Substitutions in a nanobody against a DUF1292 protein

A glutamate stands on one strand of the target, a DUF1292 domain-containing protein from Lachnospiraceae, with further acids, small hydrophobic residues and aromatic rings around it. A nanobody was varied against this site, each variant being built on and compared with the best so far, called the working design. All structures and effects came from computation, and none was measured experimentally.

Target sequence: MRVLLKNFETGDFYVKEAYEVSYGIVDVDTEQRAVVFELSDGTGDFGIKGLSPEEGNELVRKVAIQGYIDLTHYEDVYFEPYFDEDEE

Starting nanobody: QVQLVESGGGLVRTGGSLRLSCAASGSIDRIPRMKWYRQAPGLQREWIATIYRGGMILYASSVEGRFTGSRENEETVYLYLNNLEPEDTAVYYCEVYDVEEGKSYWGQGTQVTVSS

Predicted complex (target, then binder):
């Protein structure tokens, strides 16, 4: 699955390839929800937080049907929920 | 080569609790994600939760508030099943995707049976 992203500091577009996308709950206490893209190249996964169930499921549905998604309108797309920082 | 072993399943009454474990072994340098699934007889396998290496957990909406994941270390995760109902009866599986091999590894599963 190809994900089109925008670097909002430079204005440049770039693409990441994800092998899986999931919508779920990341914090039960605040009911925070996210769509998470899992990358096939072994780099950090990323996501979009704060989506309603309707928004998140529609996003997953689009990606599953089309095999690509345009996320260039999301500024807060960088989300690394689990990795310790690796040495270089 | 990754091997996964689930344990902790059993027979429990409605309202009961169980702790499931998944232990990974083999040639594993990094496990970015460990996932829980379940499959009831005659149904499709259902994703339940993903436990990421850094400790974040993504839960399916169907189990919000009743199931809690945790990660003891890079190779071992738990799934705490609370307030169990007969509809939770299934075989529970863990899964690891090996990015370098492009391949998923599955455990044998552990049976959870919830009686009234």
């Amino acid at each position: 699955m190809r994900v089109l992203l925008k670097n909002f500091e430079t204005g440049d577009f770039y693409v990441k390839e994800a092998y899986e996308v999931s919508y779920g709950i990341v914090d039960v206490d605040t009911e925070q929800r996210a769509v998470v893209f899992e990358l096939s190249d072994g780099t950090g996964d990323f996501g979009i937080k704060g989506l309603s169930p309707e928004e998140g499921n529609e996003l997953v549905r689009k990606v599953a049907i089309q095999g690509y998604i345009d996320l260039t309108h999301y500024e807060d797309v960088y989300f690394e929920p689990y990795f310790d920082e690796d040495e270089e | 080569q990754v091997q996964l072993v689930e344990s902790g399943g059993g027979l429990v009454r409605t309202g009961g609790s169980l702790r499931l474990s998944c232990a990974a072994s083999g040639s594993i340098d990094r496990i970015p994600r460990m996932k829980w699934y379940r499959q009831a007889p005659g149904l499709q396998r259902e994703w339940i939760a993903t436990i990421y290496r850094g400790g974040m957990i993504l839960y399916a909406s169907s189990v919000e508030g009743r199931f809690t994941g945790s990660r003891e270390n890079e190779e071992t995760v738990y799934l705490y099943l609370n307030n169990l109902e007969p509809e939770d009866t299934a075989v529970y599986y863990c899964e690891v995707y090996d990015v370098e091999e492009g391949k998923s590894y599955w455990g044998q599963g552990t049976q959870v049976t919830v009686s009234s």

Numbering is sequential along each chain, with no antibody scheme. Target residues are always labelled as such, and all others are the binder's.

1. The first variant combined R33K, R53G, I57V and Y97F. R33 in CDR1 formed salt bridges with target E38 and D45, R53 and I57 in CDR2 only grazed the surface, and Y97 in CDR3 lay against target Y19. Predicted affinity stayed about the same, so the starting design remained the working design. K33 kept the salt bridges and F97 the ring contact, which probably preserved the essential chemistry.

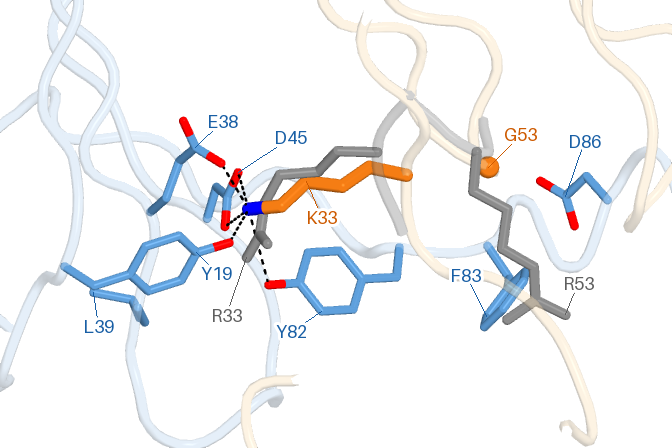
R33K and R53G near target E38, D45 and Y82, with old side chains gray, new ones orange and target residues blue. These views use one predicted model apiece and draw its polar contacts as dashes; the description keeps to bonds found in a majority of the models.

2. R33N replaced that same arginine, and V99Y replaced a CDR3 valine touching target G42. The pair was expected to improve binding and became the working design. N33 hydrogen-bonded to target E38, D45 and Y82, while Y99 covered target D41 as well as G42. Hydrogen bonds could apparently stand in for the salt bridges, and the larger ring may have added useful contact, though neither substitution was tested alone.

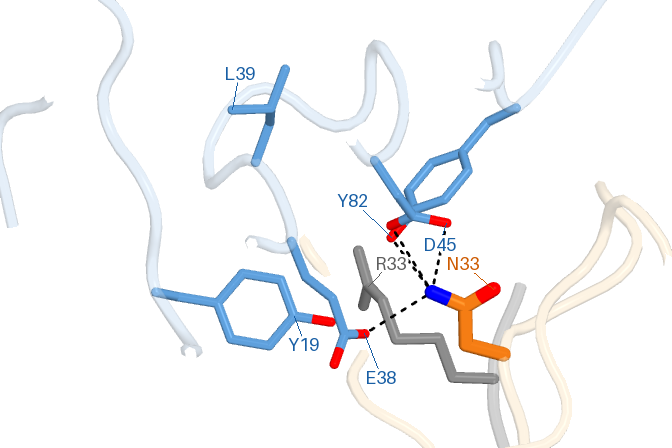
R33N beside target E38, D45 and Y82.

3. R53N, Y59F, Y97F and Y99K came together. R53 now lay against target Y82 and F83, Y59 in CDR2 against target V28, Y97 against target Y19, and Y99 against target D41 and G42. Carrying these, the binder was predicted to bind worse than the working design, which was kept. The pose shifted, and the substituted positions gave up target F83, V28, D41 and G42. Those losses perhaps outweighed the new hydrogen bond from K99 to the target L39 backbone.

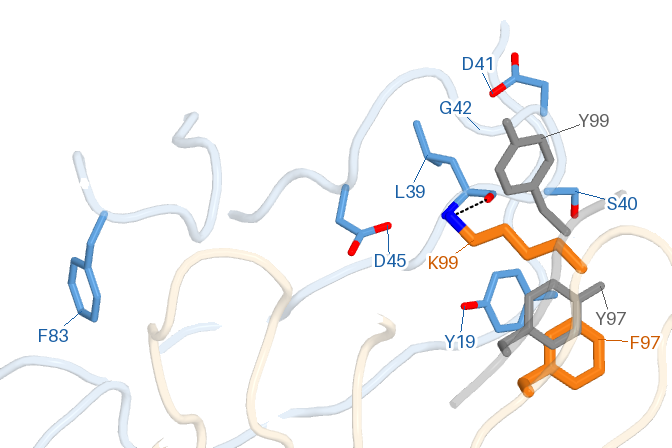
Y99K and Y97F near target Y19, L39, D41 and G42.

4. K35Y replaced a CDR1 lysine paired with target E38, and G54N a CDR2 glycine that brushed target E80. Predicted affinity fell sharply, and the variant was discarded. No reliable bound arrangement emerged, so its contacts could not be read. Losing the charge pair was a plausible cause, but so was restricting a flexible glycine.

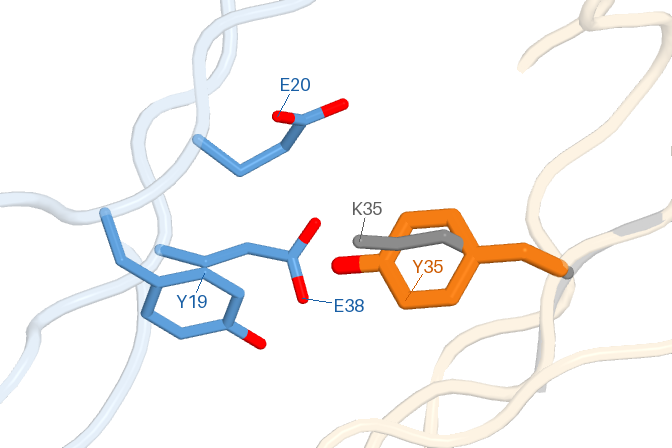
K35Y, with the variant laid onto the earlier pose, near target Y19, E20 and E38.

5. The next variant carried R30G, Y52F, R53Y and Y99H. R30 in CDR1 had no stable partner, Y52 in CDR2 rested on target V36, E38 and D45, R53 met target Y82 and F83, and Y99 met target D41 and G42. The set was expected to leave binding much as it was and was not adopted. Y53 made only glancing contact, whereas H99 hydrogen-bonded to the backbone of target L39 and S40, so losses and gains may have cancelled.

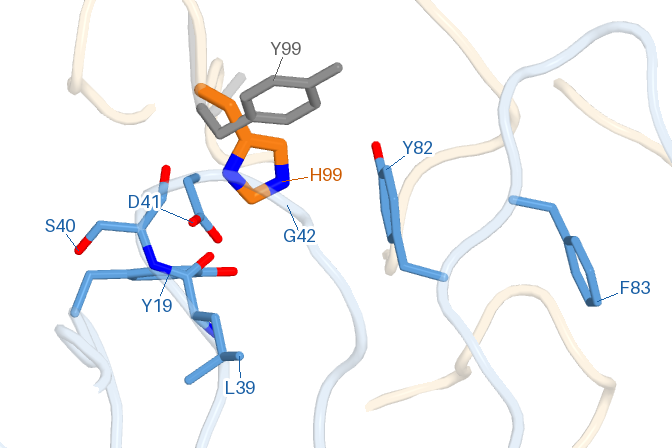
Y99H along target Y19 and L39 to G42.

6. Y59Q and Y97G removed the rings touching target V28 and Y19, respectively. Carrying both, the binder was modelled as weaker than the working design, which stood. Q59 retained the backbone hydrogen bond to target I25, which needs no particular side chain, but lost target V28, and G97 made no lasting contact. Either missing ring could have been responsible.

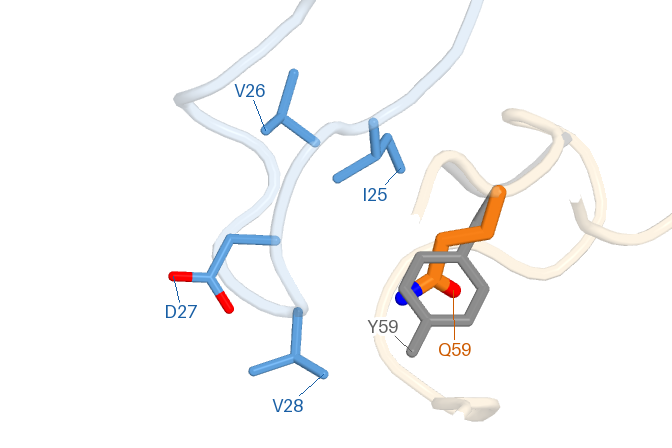
Y59Q beside target I25 to V28.

7. L58F was paired with Y97F. L58 in CDR2 nestled among target S22, G24, V26 and V36, and Y97 touched target Y19. Predicted affinity dropped steeply, and the pair was rejected. F58 touched more of the target strand, but framework W47 lost target S22 and Y52 lost target V36. Since F97 kept its contact and had been tolerated in variant 1, the likelier cause was a bulky ring at 58 displacing its neighbors.

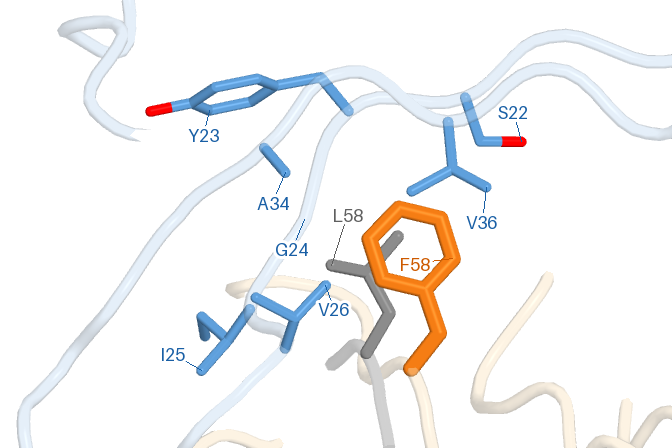
L58F against target S22 to V26 and V36.

8. L58V alone shortened the leucine lying among target S22, G24, V26 and V36. It was expected to weaken binding greatly, so leucine stayed. Valine reached target G24 and V26 but no longer S22 or V36. Together with the phenylalanine result, this suggested a patch that needed filling closely, with little latitude in size or shape.

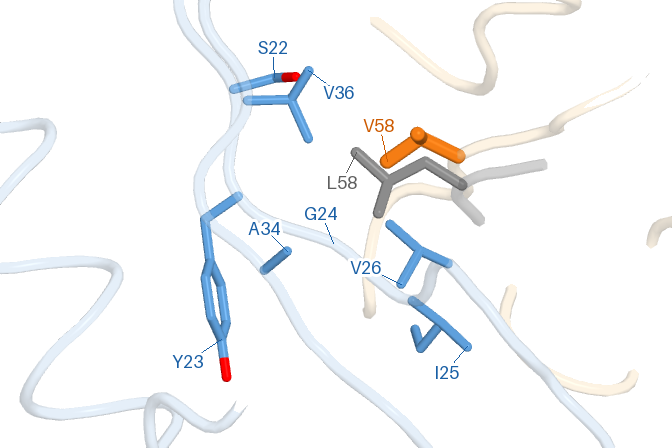
L58V near target S22, G24, V26 and V36.

9. R30G and Y52F returned as a pair, replacing an arginine without a regular partner and the tyrosine on target V36, E38 and D45. Carrying them, the binder was predicted to bind like the working design, which was retained. F52 touched the same residues, suggesting that the ring did the work and the hydroxyl was dispensable.

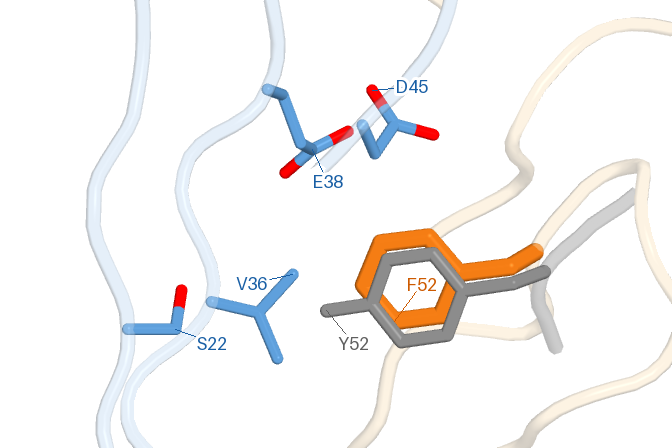
Y52F over target V36, E38 and D45.

10. N33Y, K35R, R53V and Y59W altered both CDR1 and CDR2. N33 and K35 engaged target E38, R53 met target Y82 and F83, and Y59 met target I25 and V28. Predicted affinity went far down, and nothing was carried forward. The binder adopted a different pose, with Y33 against target Y74 and R35 paired with target E55. Changing so many contacting residues at once probably spoiled the original fit.

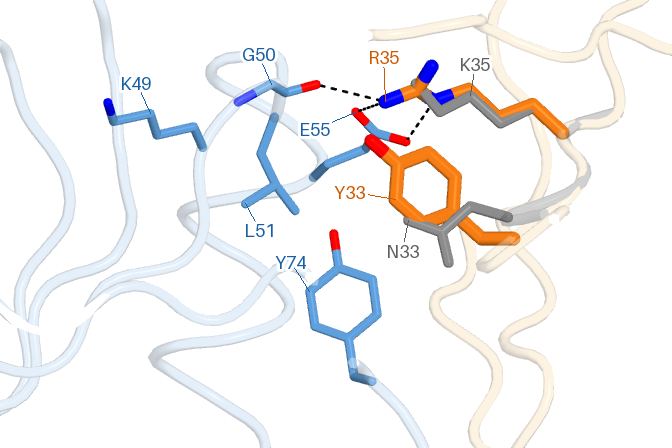
N33Y and K35R, with the old binder laid onto the new pose, near target G50, E55 and Y74.

11. N33K replaced the asparagine bonded to target E38, D45 and Y82, and Y99F the tyrosine on target D41 and G42. They were expected to leave binding about as it was, and the working design stood. K33 formed salt bridges with both acids and F99 reached target Y19, but Y52 slipped off target V36 and E38. A positive charge at 33 seemed acceptable, without clear benefit.

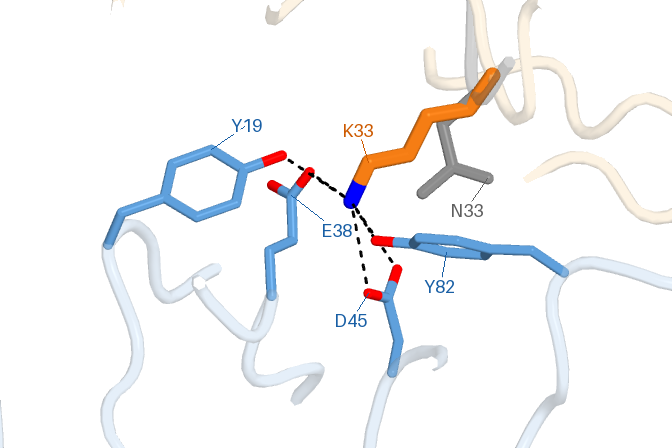
N33K among target Y19, E38, D45 and Y82.

12. K35Y was combined with Y52R, replacing the lysine paired with target E38 and the ring on target V36, E38 and D45. Carrying these, the binder was predicted to bind far worse, and the variant was dropped. Y35 offered target E38 a hydrogen bond, and R52 bridged to target D45 and E80. These bonds apparently could not repay the loss of the original charge pair, the ring, or both.

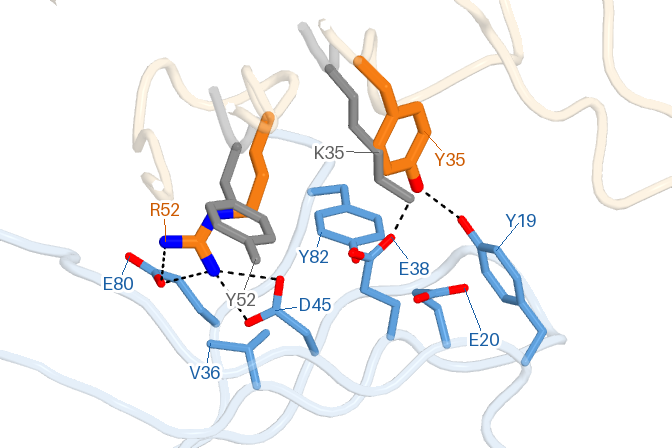
Y52R and K35Y near target V36, E38, D45 and E80.

13. Y59F alone removed the hydroxyl from a residue that touched target V28 and bonded through its backbone to target I25. Predicted affinity went down, so tyrosine was kept. The backbone bond survived, but the ring now met target D27 instead of V28. Glutamine had also lost that contact, so the full tyrosine may have been needed to reach it.

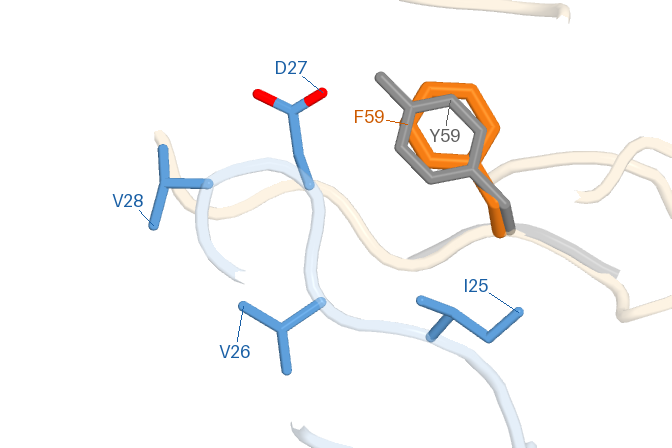
Y59F beside target I25, D27 and V28.

14. M56R replaced a CDR2 methionine lying against target V26, V36 and Y78. It was expected to improve binding and entered the working design. R56 left those hydrophobic contacts and formed salt bridges with target D45 and E80. Arginine had reached the same acids in variant 12, but from position 56 it could do so with K35 and the ring at 52 intact, which likely made the difference.

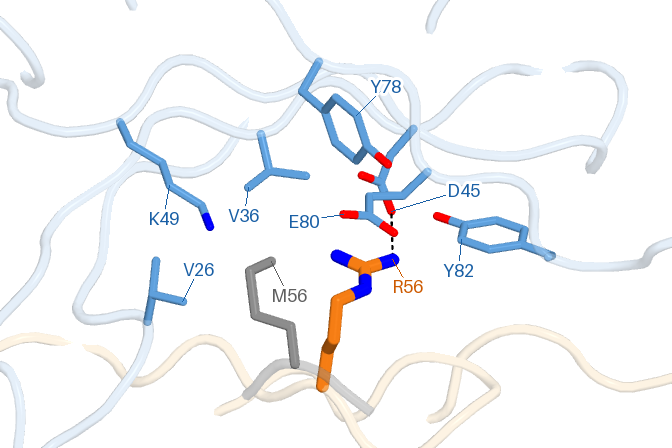
M56R near target V26, D45, Y78 and E80.

15. I28T, Y52F, R53F and Y97R followed. I28 in CDR1 had no consistent contact, Y52 touched target V36, E38 and Y82, and Y97 touched target Y19. R53 lay against target Y82 and F83 and paired with target E87. Carrying all four, the binder was predicted to bind better and became the working design. F53 kept both aromatic partners without the salt bridge, F52 met target V36, E38 and D45, and R97 stayed on target Y19. Ring-to-ring packing at 53 or added positive charge near acids may have helped, but the contacts did not single out a cause.

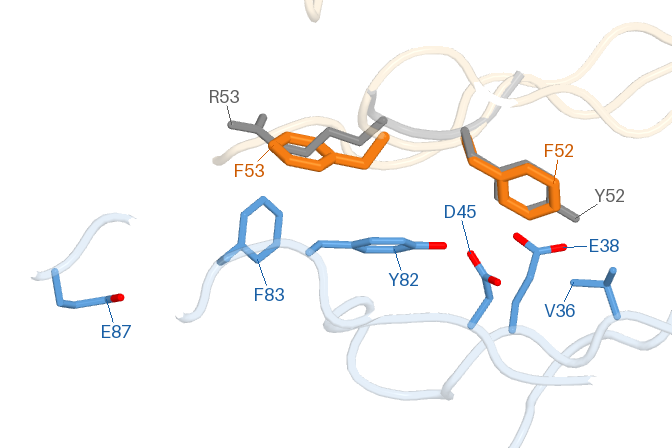
Y52F and R53F near target V36, E38, Y82 and F83.

16. R30K replaced an arginine now touching target F83, and F53Y the ring on target Y82 and F83. Predicted affinity was essentially unchanged, as was the working design. Both new residues kept those contacts, as might be expected of such similar side chains.

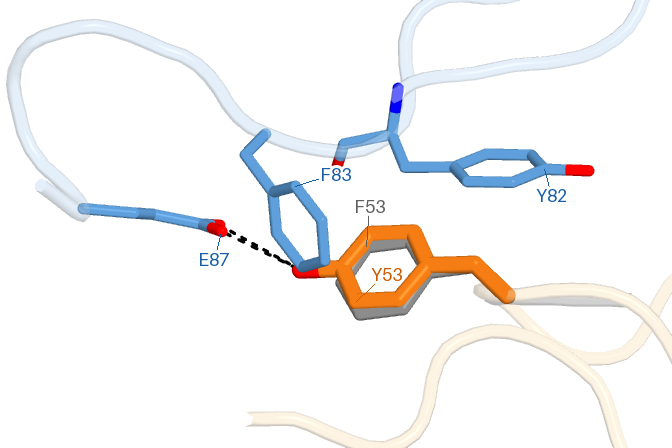
F53Y beside target Y82 and F83.

17. F53L replaced the same ring on target Y82 and F83, and I57H an isoleucine at the fringe of target I25 and V26. The pair was expected to weaken binding and was set aside. H57 remained peripheral, while L53 lost target Y82 and F52 lost target V36 and E38. Leucine perhaps covered the aromatic pair too poorly, though the histidine could have contributed.

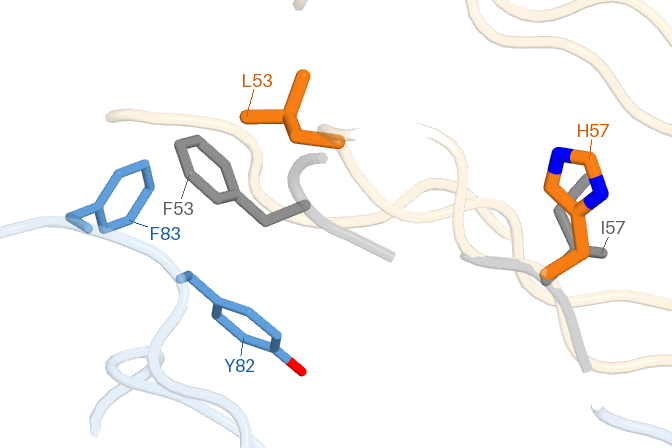
F53L and I57H, shown with target Y82 and F83.

18. F53W alone enlarged the ring against target Y82 and F83. Carrying it, the binder was modelled to bind like the working design, so phenylalanine stayed. Tryptophan touched the same partners, suggesting room for a larger ring but no reward for one.

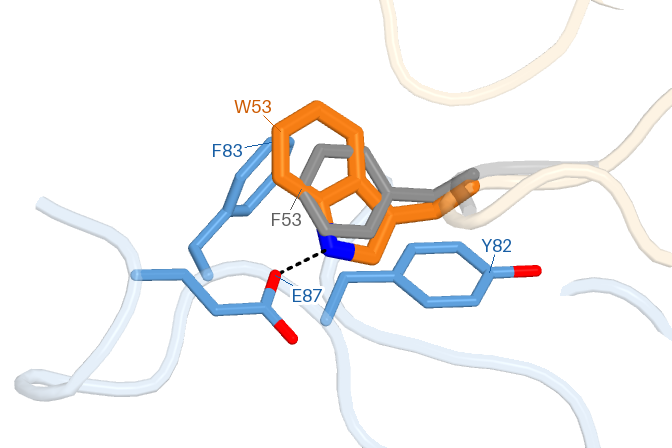
F53W beside target Y82, F83 and E87.

19. F53D and Y99S replaced the rings touching target Y82 and F83 and target Y19, D41 and G42, respectively. Predicted affinity declined, and the working design was kept. D53 lost target F83, and S99 bonded to the target D41 backbone but lost target Y19 and G42. Reduced packing, or a negative charge brought to an acidic surface, could explain the decline.

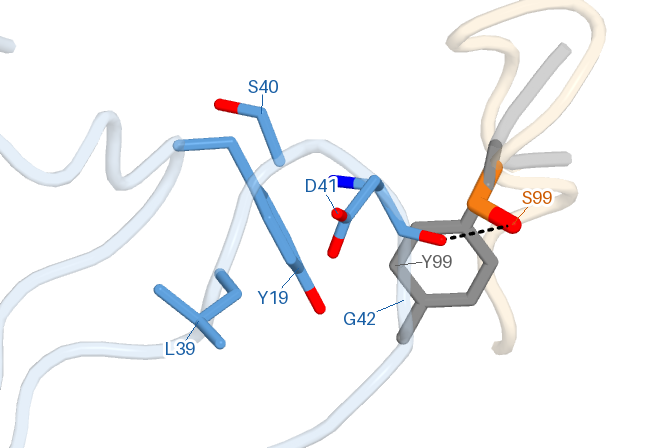
Y99S near target Y19, D41 and G42.

The best design overall was variant 15, which carried I28T, R33N, Y52F, R53F, M56R, Y97R and V99Y. It had a confidently modelled interface and was predicted to bind far better than the starting nanobody.

Final nanobody: QVQLVESGGGLVRTGGSLRLSCAASGSTDRIPNMKWYRQAPGLQREWIATIFFGGRILYASSVEGRFTGSRENEETVYLYLNNLEPEDTAVYYCEVRDYEEGKSYWGQGTQVTVSS

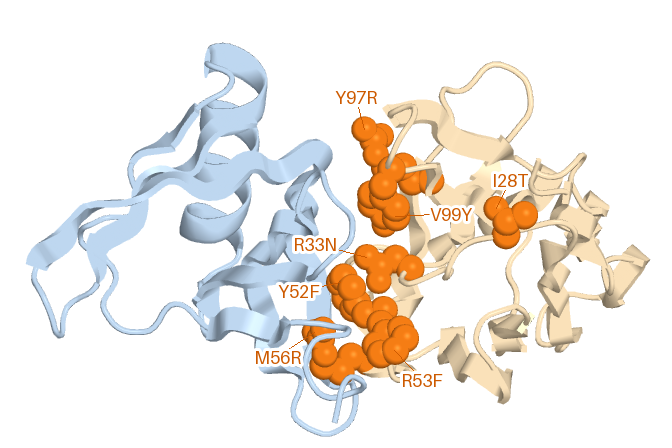
The final complex, with the target pale blue, the binder pale orange and side chains that differ from the start as orange spheres.

For this target, the predictions favored well-placed partners for the acids: lysine at 35 for target E20 and E38, arginine at 56 near target D45 and E80, and a hydrogen-bond donor such as asparagine or lysine at 33. They favored leucine at 58 over target S22, G24, V26 and V36, and tyrosine at 59 beside target I25 and V28. Rings suited position 52 over target V36, position 53 against target Y82 and F83, and position 99 along target D41 and G42, with some freedom in the choice of ring. Arginine or an aromatic residue at 97 could cover target Y19.

The predictions argued most directly against valine at 58 and phenylalanine at 59. Evidence from combined substitutions also discouraged a ring at 58, replacing K35, arginine at 52, leucine or aspartate at 53, and very small residues at 97 or 99. New contacts were not enough when established ones were lost to make them.